# Nanobody replacements against a VapC family toxin

The target was a type II toxin-antitoxin system VapC family toxin from Pseudomonadota.

Target sequence: MIVLDTHALLWWVNGDSQLSQSALETIEHELLADDGEILISAISAWEIALLVEKERLTLSMAIDDWLDTVEEIEGVRIVAVDAATAVESTRLPESSTKTRQIG

Starting nanobody, numbered sequentially rather than by an antibody scheme: QVQLQESGGGLVQPGGSLRLSCAASGRIPSNSVLSWFRQAPGKEREFVAVAGKFFTRPFYADSVQGRFTVSRDDAKNTVYLQMNSLKPEDTAVYYCAIGNIFKRPSRPEYWGQGTQVTVSA

Predicted complex (target, then binder):
């Protein structure tokens, strides 16, 4: 199980050479295993969507299609911060704790 | 149905080179990725390399990294495996395979019949 940050996710999915060979090998070796998992914070997905909306990032496809593509990869999971876990660890203020909505 | 035809295998001395080809024909599934596997005598079939698409720049098994290069000619639906600095442990039947870019690279859906590569003095 490995966690990708926003830049690693972008570079990996887009085939960008800024992703180091070592990072690429780590990701791909994880996915070779039947139980390998790549975790992505929903915050990273949200950051990418904002950068596209603000025209600070251009993708090879529409943002919705790009995110759908990422979510379709077997072994890749976009995970939300568990509000119960966040409250337990930090006693987060109400403004930083959000109820998960299913649309 | 898709068909895969490997070619280019043969006998070569240690340190030598071979270039394998795999032509895909028929109904090639959308979102396909072409890859190479091999099976040495008495061993399980193992991953060798995958040609890149959106999610996979070319990626190689540790045992062949730096010696093998995979490339693709999309106009011909053909993938190549350039094998340099060959060693006796590279002796195997080499298989071309078609997988889905959304599935694990270790689990392709379609296989070729294979081509023999033998590395011996």
């Amino acid at each position: 199980m490995i966690v990708l940050d926003t830049h690693a996710l972008l570079w990996w999915v887009n085939g960008d050479s800024q992703l180091s060979q070592s990072a690429l090998e780590t990701i791909e070796h994880e996915l070779l295993a039947d139980d390998g998992e790549i975790l992505i914070s929903a915050i990273s997905a949200w950051e990418i969507a904002l950068l596209v909306e603000k025209e600070r990032l251009t993708l090879s496809m529409a943002i919705d299609d790009w995110l759908d593509t990422v979510e379709e990869i077997e072994g890749v999971r976009i995970v939300a911060v568990d509000a119960a876990t966040a409250v337990e660890s930090t006693r987060l203020p109400e403004s930083s704790t959000k109820t998960r909505q299913i649309g | 149905q898709v068909q895969l035809q490997e070619s280019g295998g043969g006998l070569v001395q240690p340190g030598g080179s071979l270039r394998l080809s795999c032509a895909a024909s028929g109904r090639i599934p959308s979102n396909s990725v072409l890859s190479w596997f091999r099976q040495a005598p008495g061993k399980e079939r193992e991953f060798v390399a995958v040609a890149g698409k959106f999610f996979t720049r070319p990626f190689y098994a540790d045992s062949v990294q730096g010696r093998f290069t995979v490339s693709r000619d999309d106009a011909k639906n053909t993938v190549y495996l350039q094998m340099n600095s060959l060693k006796p442990e590279d002796t195997a039947v080499y298989y071309c395979a078609i997988g889905n870019i959304f599935k694990r690279p270790s689990r392709p859906e379609y296989w070729g019949q294979g081509t023999q590569v033998t590395v011996s003095a």

All structures and binding effects described here were computed, and none was measured.

## CDR3 and CDR2 along the target's helices and loops

The first variant, Pro105Ile in CDR3, was predicted to bind about as well as the starting design, which served as the reference. Proline had rested against the target's helical Leu31 and Leu32, whereas isoleucine reached only Leu32. Either nonpolar side chain apparently suited this patch, and proline was kept.

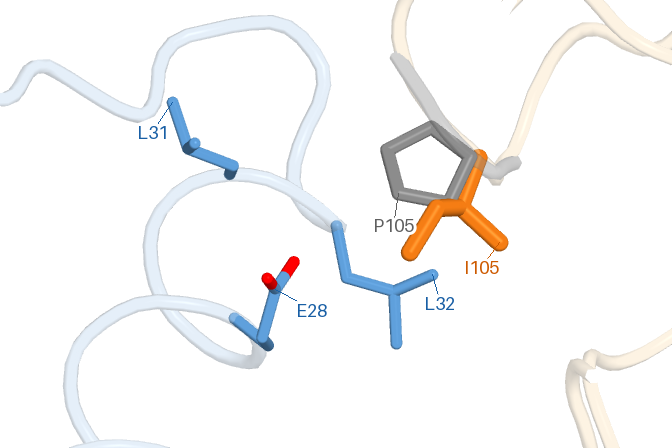
Pro105Ile beside target Glu28, Leu31 and Leu32, with the old side chain in gray, the new one in orange and target residues in blue. Only one of the repeated predictions is pictured each time, with dashes for its possible hydrogen bonds; a bond that most other predictions lack is treated as absent in the text.

Phe54Tyr, in CDR2, also left predicted binding essentially unchanged. The phenylalanine had packed against target Met61, while the tyrosine, with its added hydroxyl, merely grazed target Val13. This suggested that the Met61 contact contributed little. The reference stayed as it was.

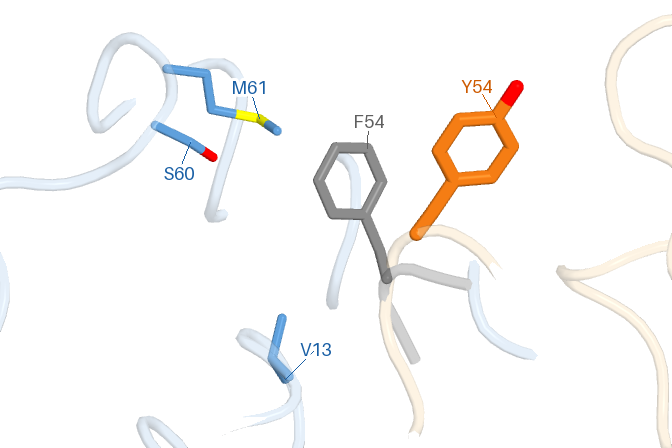
Phe54Tyr with target Val13, Ser60 and Met61.

Arg57Val, further along CDR2, was predicted to impair binding. Arginine had lain against target Leu24 and hydrogen-bonded to the backbone of Leu19, in a target loop. The variant could not be placed reliably, but a short valine with no side-chain donor could hardly have done both jobs. Arg57 was retained.

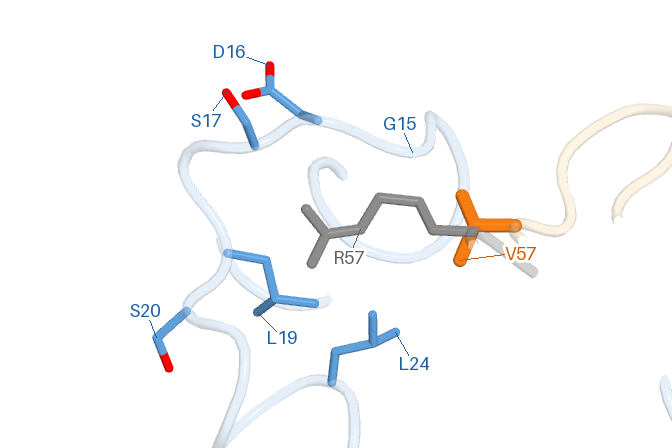
Arg57Val near target Gly15, Asp16, Leu19 and Leu24.

In CDR3, Arg104Lys was predicted to impair binding severely. Arginine had hydrogen-bonded to the target backbone at Leu31, Ala33, Asp34 and Gly36, packed against Asp34 and Glu74, and formed a salt bridge with Glu74. The lysine variant, which had no dependable binding pose, was dropped. Since lysine preserved the charge, the likely loss was arginine's flat guanidinium group, which can donate hydrogen bonds in several directions at once.

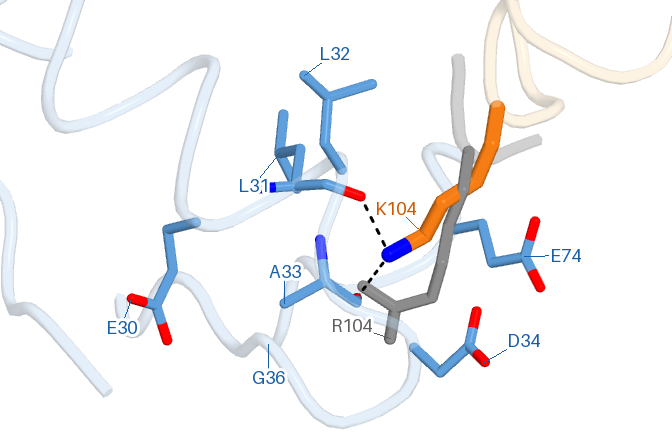
Arg104Lys among target Leu31, Ala33, Asp34, Gly36 and Glu74.

Combining Phe59Ile in CDR2 with Ser106Tyr in CDR3 brought a large predicted impairment of binding. Phe59 had covered the target's helical Glu25, Glu28, His29 and Leu32, while Ser106 had nestled against Leu32 and hydrogen-bonded to its backbone. No trustworthy arrangement emerged for the variant, and neither replacement was kept. Losing the broad ring or crowding the serine's place could each have been responsible.

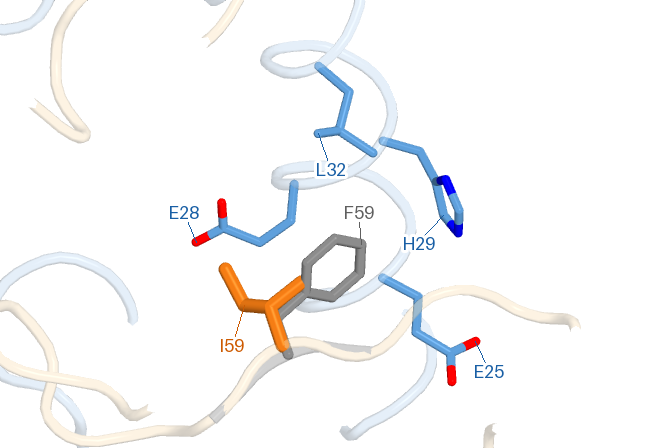
Phe59Ile, overlaid on the reference pose, with target Glu25, Glu28, His29 and Leu32.

Lys103Arg together with Arg104Thr, both in CDR3, was likewise predicted to impair binding heavily. Lys103 had only brushed target Glu74, whereas Arg104 had held both that carboxylate and the nearby backbone. Threonine lacked the reach and charge to do the same, and an arginine one position earlier evidently did not rescue it. With the pose uncertain and the replacements made together, the effect of Lys103Arg itself remained unknown. Both were discarded.

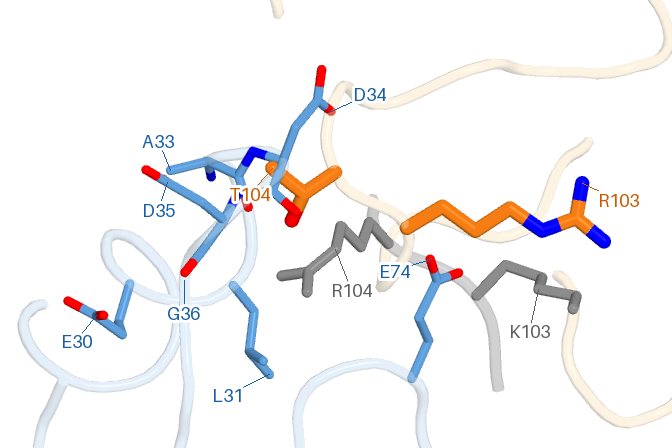
Lys103Arg and Arg104Thr, overlaid on the reference pose, near target Leu31, Ala33, Asp34, Gly36 and Glu74.

With Arg104Gly alone, binding was again predicted to be greatly impaired. Glycine removed the side chain that had tied target Glu74 to the backbone between Leu31 and Gly36, and the model found no convincing complex. Alongside the lysine and threonine variants, this pointed to a specific need for arginine, which remained in the reference.

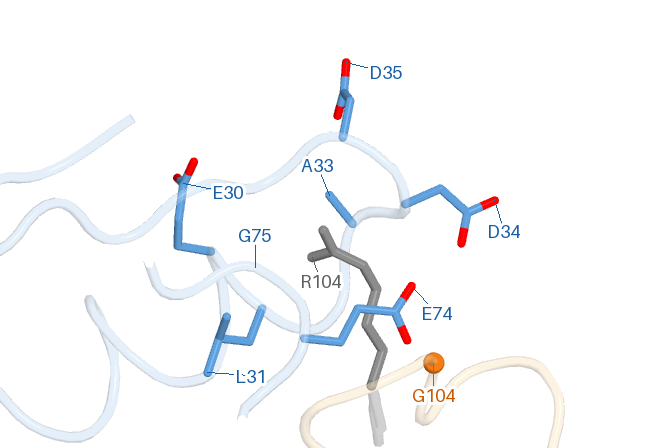
Arg104Gly, overlaid on the reference pose, near target Leu31, Ala33, Asp34 and Glu74.

## CDR2 facing target Trp12 and Glu28

The pair Gly52Arg and Thr56Ser was predicted to improve binding. Gly52 had made no lasting contact with the target, and Thr56 had only skimmed Glu28. In the variant, Arg52 formed a salt bridge with Glu28, and Ser56 hydrogen-bonded to both Glu28 and target Trp12. A positive charge suited this acidic helix, and shedding threonine's methyl group may have let the hydroxyl settle into a better position. The credit could not be divided between the replacements, and both were carried into the new reference.

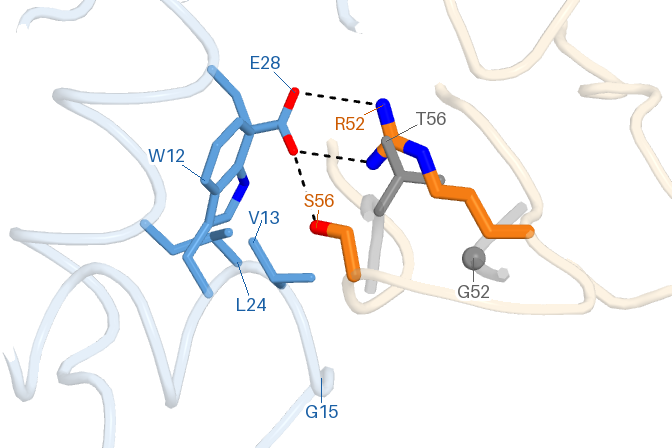
Gly52Arg and Thr56Ser with target Trp12, Val13, Leu24 and Glu28.

## The CDR3 contact surface and its CDR2 neighbours

On that reference, Phe102Met in CDR3 was predicted to impair binding sharply. The ring had packed against target Thr69, Glu72 and Ile73, while the residue's backbone hydrogen-bonded to that of Glu74. The methionine variant had no well-defined pose. A flexible chain may have held this segment less firmly than a rigid ring, at least in this version of the loop, and Phe102 stayed.

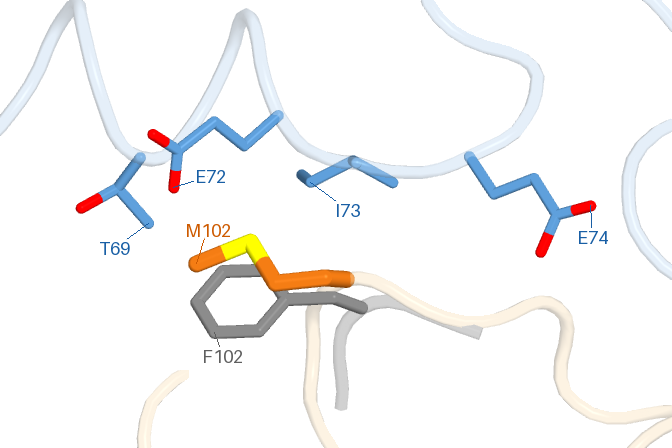
Phe102Met with target Thr69, Glu72, Ile73 and Glu74.

Next door, Lys103Val produced a large predicted impairment of binding. Lysine had made only glancing contact with target Glu74, so the contacts did not explain an effect this big, and the variant could not be positioned with confidence. Lysine may have supplied longer-range attraction to an acidic surface, or helped shape the loop between Phe102 and Arg104. It was retained.

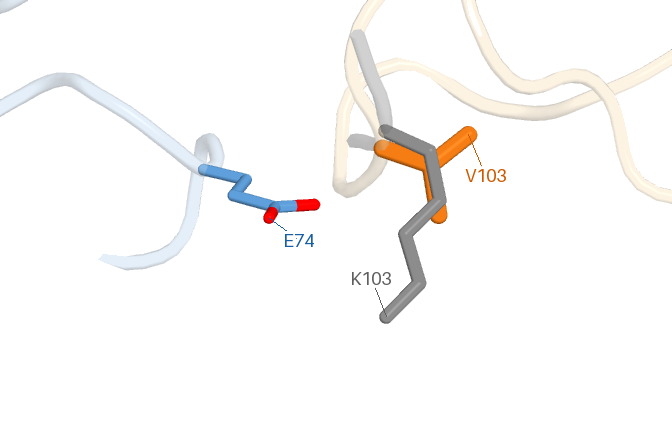
Lys103Val beside target Glu74.

Pro58Leu in CDR2, made with Arg107Ile in CDR3, was predicted to impair binding substantially. Pro58 had lightly touched target Leu24, and in this reference Arg107 had formed salt bridges with target Asp34 and Glu74. The variant adopted a different pose, in which neither new residue kept a steady hold on the target. Losing the charge, losing proline's backbone restraint, or both could have caused the shift. The pair was set aside.

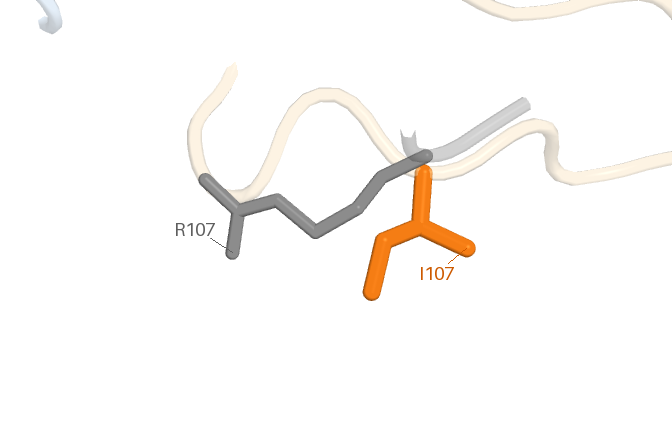
Arg107Ile, with the reference binder laid onto the variant's pose and no target residue near enough to be drawn.

For Ser56Tyr in CDR2 with Ser106Glu in CDR3, the prediction was strongly impaired binding. Ser56 had hydrogen-bonded to target Trp12 and Glu28, and Ser106 to the backbone of target Leu32. The variant's placement was unresolved. Tyrosine may have been too bulky, while glutamate could not normally donate a side-chain hydrogen bond and brought negative charge toward an acidic target. Either could have done the damage, and both serines were kept.

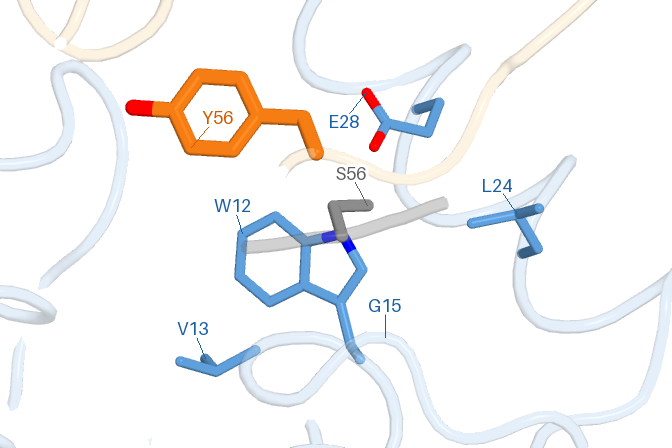
Ser56Tyr, overlaid on the reference pose, with target Trp12, Val13, Leu24 and Glu28.

## CDR1 and the CDR3 residues around Phe102

Val33Ala, in the nanobody's CDR1, was predicted to improve binding. Neither valine nor alanine touched the target consistently, so the contacts offered no explanation. The smaller side chain might have eased packing within the nanobody and let the binding loops sit more favorably. This variant became the reference.

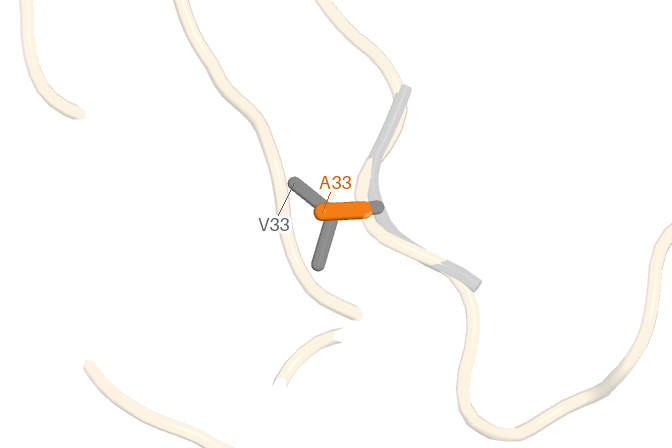
Val33Ala in the binder, with no target residue near enough to be drawn.

Lys103Tyr in CDR3 was predicted to impair binding markedly and was not adopted. The lysine had again only grazed target Glu74, and the variant yielded no reliable pose. Valine and tyrosine differed greatly in shape but both lacked lysine's positive charge and flexibility, so one of those properties may have mattered more than the slight contact implied.

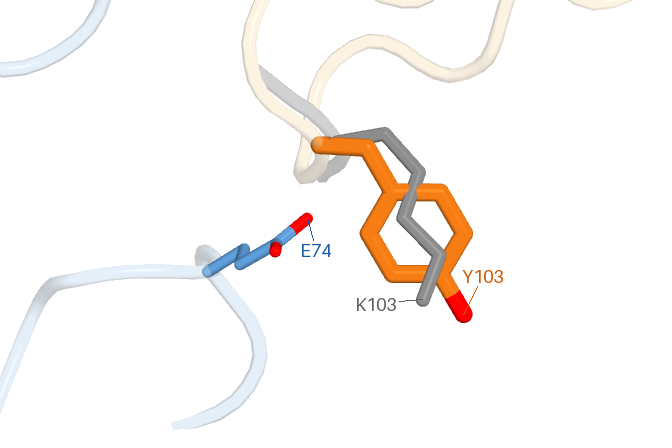
Lys103Tyr, overlaid on the reference pose, beside target Glu74.

Replacing another CDR3 residue, Ile101Gly, was predicted to improve binding. Position 101 had no sustained target contact before or after, but the binder's Arg104 gained a backbone hydrogen bond to target Glu74. Glycine's conformational freedom, or the removal of a bulky branched side chain, may have allowed the loop to fit more closely. The replacement was carried forward as part of the reference.

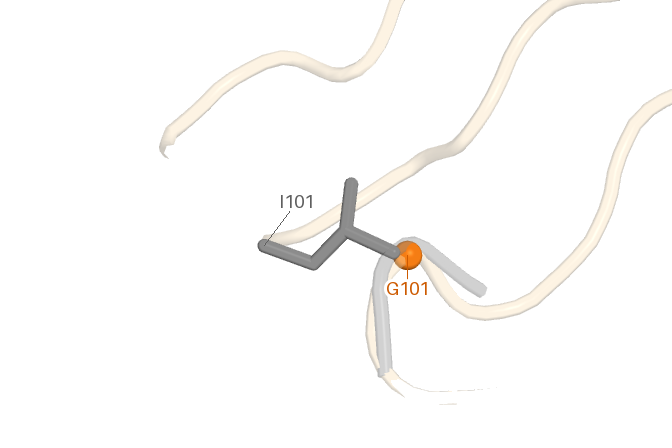
Ile101Gly in the binder, with no target residue near enough to be drawn.

Phe102Met was then tried on this reference, and this time predicted binding hardly changed. Methionine reproduced the ring's packing against target Thr69, Glu72 and Ile73 and kept the backbone hydrogen bond to Glu74. Val33Ala and Ile101Gly had both been added since the earlier attempt, and either or both may have made the loop more tolerant. An aromatic ring was therefore not a strict requirement in the predictions, although phenylalanine was kept.

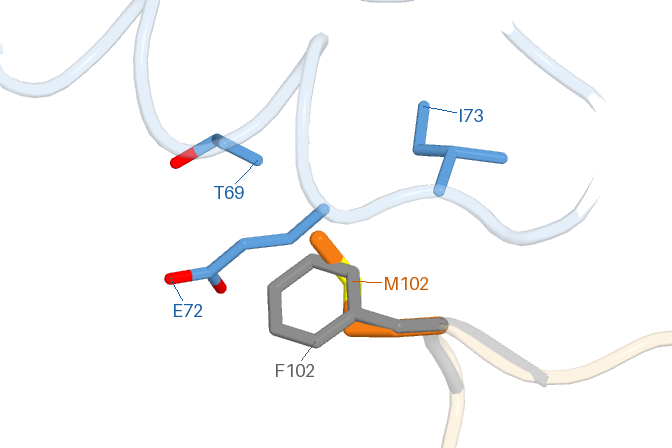
Phe102Met with target Thr69, Glu72 and Ile73.

Asn31Asp, in CDR1, made no appreciable difference to predicted binding. Neither residue engaged the target steadily, which may be why the added negative charge was tolerated. Elsewhere, the binder's Phe59 gained packing against target Leu24 and lost it against Leu32, with no apparent net benefit. The reference was unchanged.

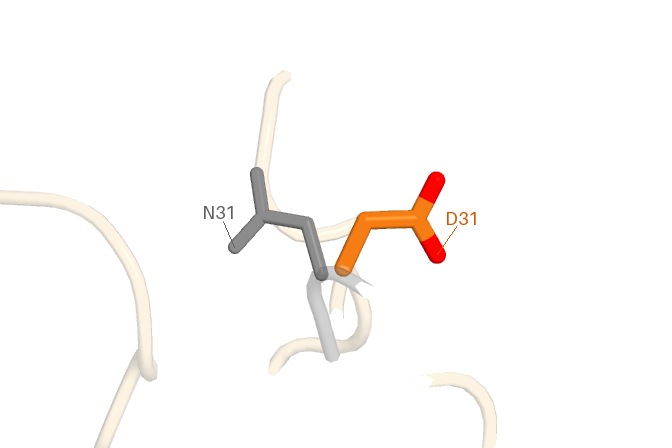
Asn31Asp in the binder, with no target residue near enough to be drawn.

## The whole interface

The best design carried Val33Ala, Gly52Arg, Thr56Ser and Ile101Gly. It was predicted to bind far better than the starting nanobody, and its interface was modelled with confidence.

Final sequence: QVQLQESGGGLVQPGGSLRLSCAASGRIPSNSALSWFRQAPGKEREFVAVARKFFSRPFYADSVQGRFTVSRDDAKNTVYLQMNSLKPEDTAVYYCAIGNGFKRPSRPEYWGQGTQVTVSA

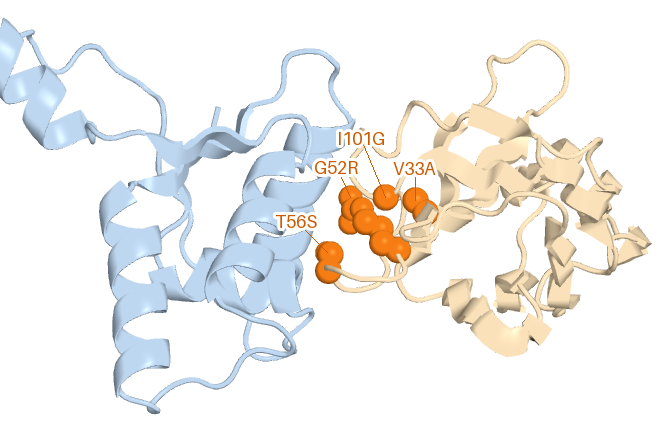
The whole final complex, with the target in pale blue, the binder in pale orange and side chains that differ from the start as orange spheres.

In CDR3, the predictions favored arginine specifically at 104, where it joined the target's backbone around Leu31 to Gly36 with Glu74. They also favored a sizeable hydrophobic residue at 102 against target Thr69, Glu72 and Ile73, with phenylalanine the safer choice across backgrounds. Lysine was preferred at 103, and either proline or isoleucine served at 105. Ser106 on target Leu32 and Arg107 opposite target Asp34 looked worth preserving, though each was replaced only alongside another residue.

In CDR2, the predictions favored Arg52 and Ser56 together, a positive charge and a small hydroxyl facing target Glu28, and a long hydrogen-bond donor, Arg57, reaching the target backbone at Asp16 and Leu19. Phe59 covered the target helix from Glu25 to Leu32, though its importance was never isolated. Phe55, on target Trp12, Val13 and Ile73, went untested, as did the framework contacts of Phe47, Asp62 and Gln65 with target Leu32, His29 and Gln21, respectively. Away from the contact surface, small residues were favored at binder positions 33 and 101.

The clearest things to avoid, according to the predictions, were replacing Arg104 even with lysine, and putting uncharged residues in place of Arg57 or Lys103. More tentatively, they argued against bulky or acidic side chains where Ser56 and Ser106 met this largely acidic target surface.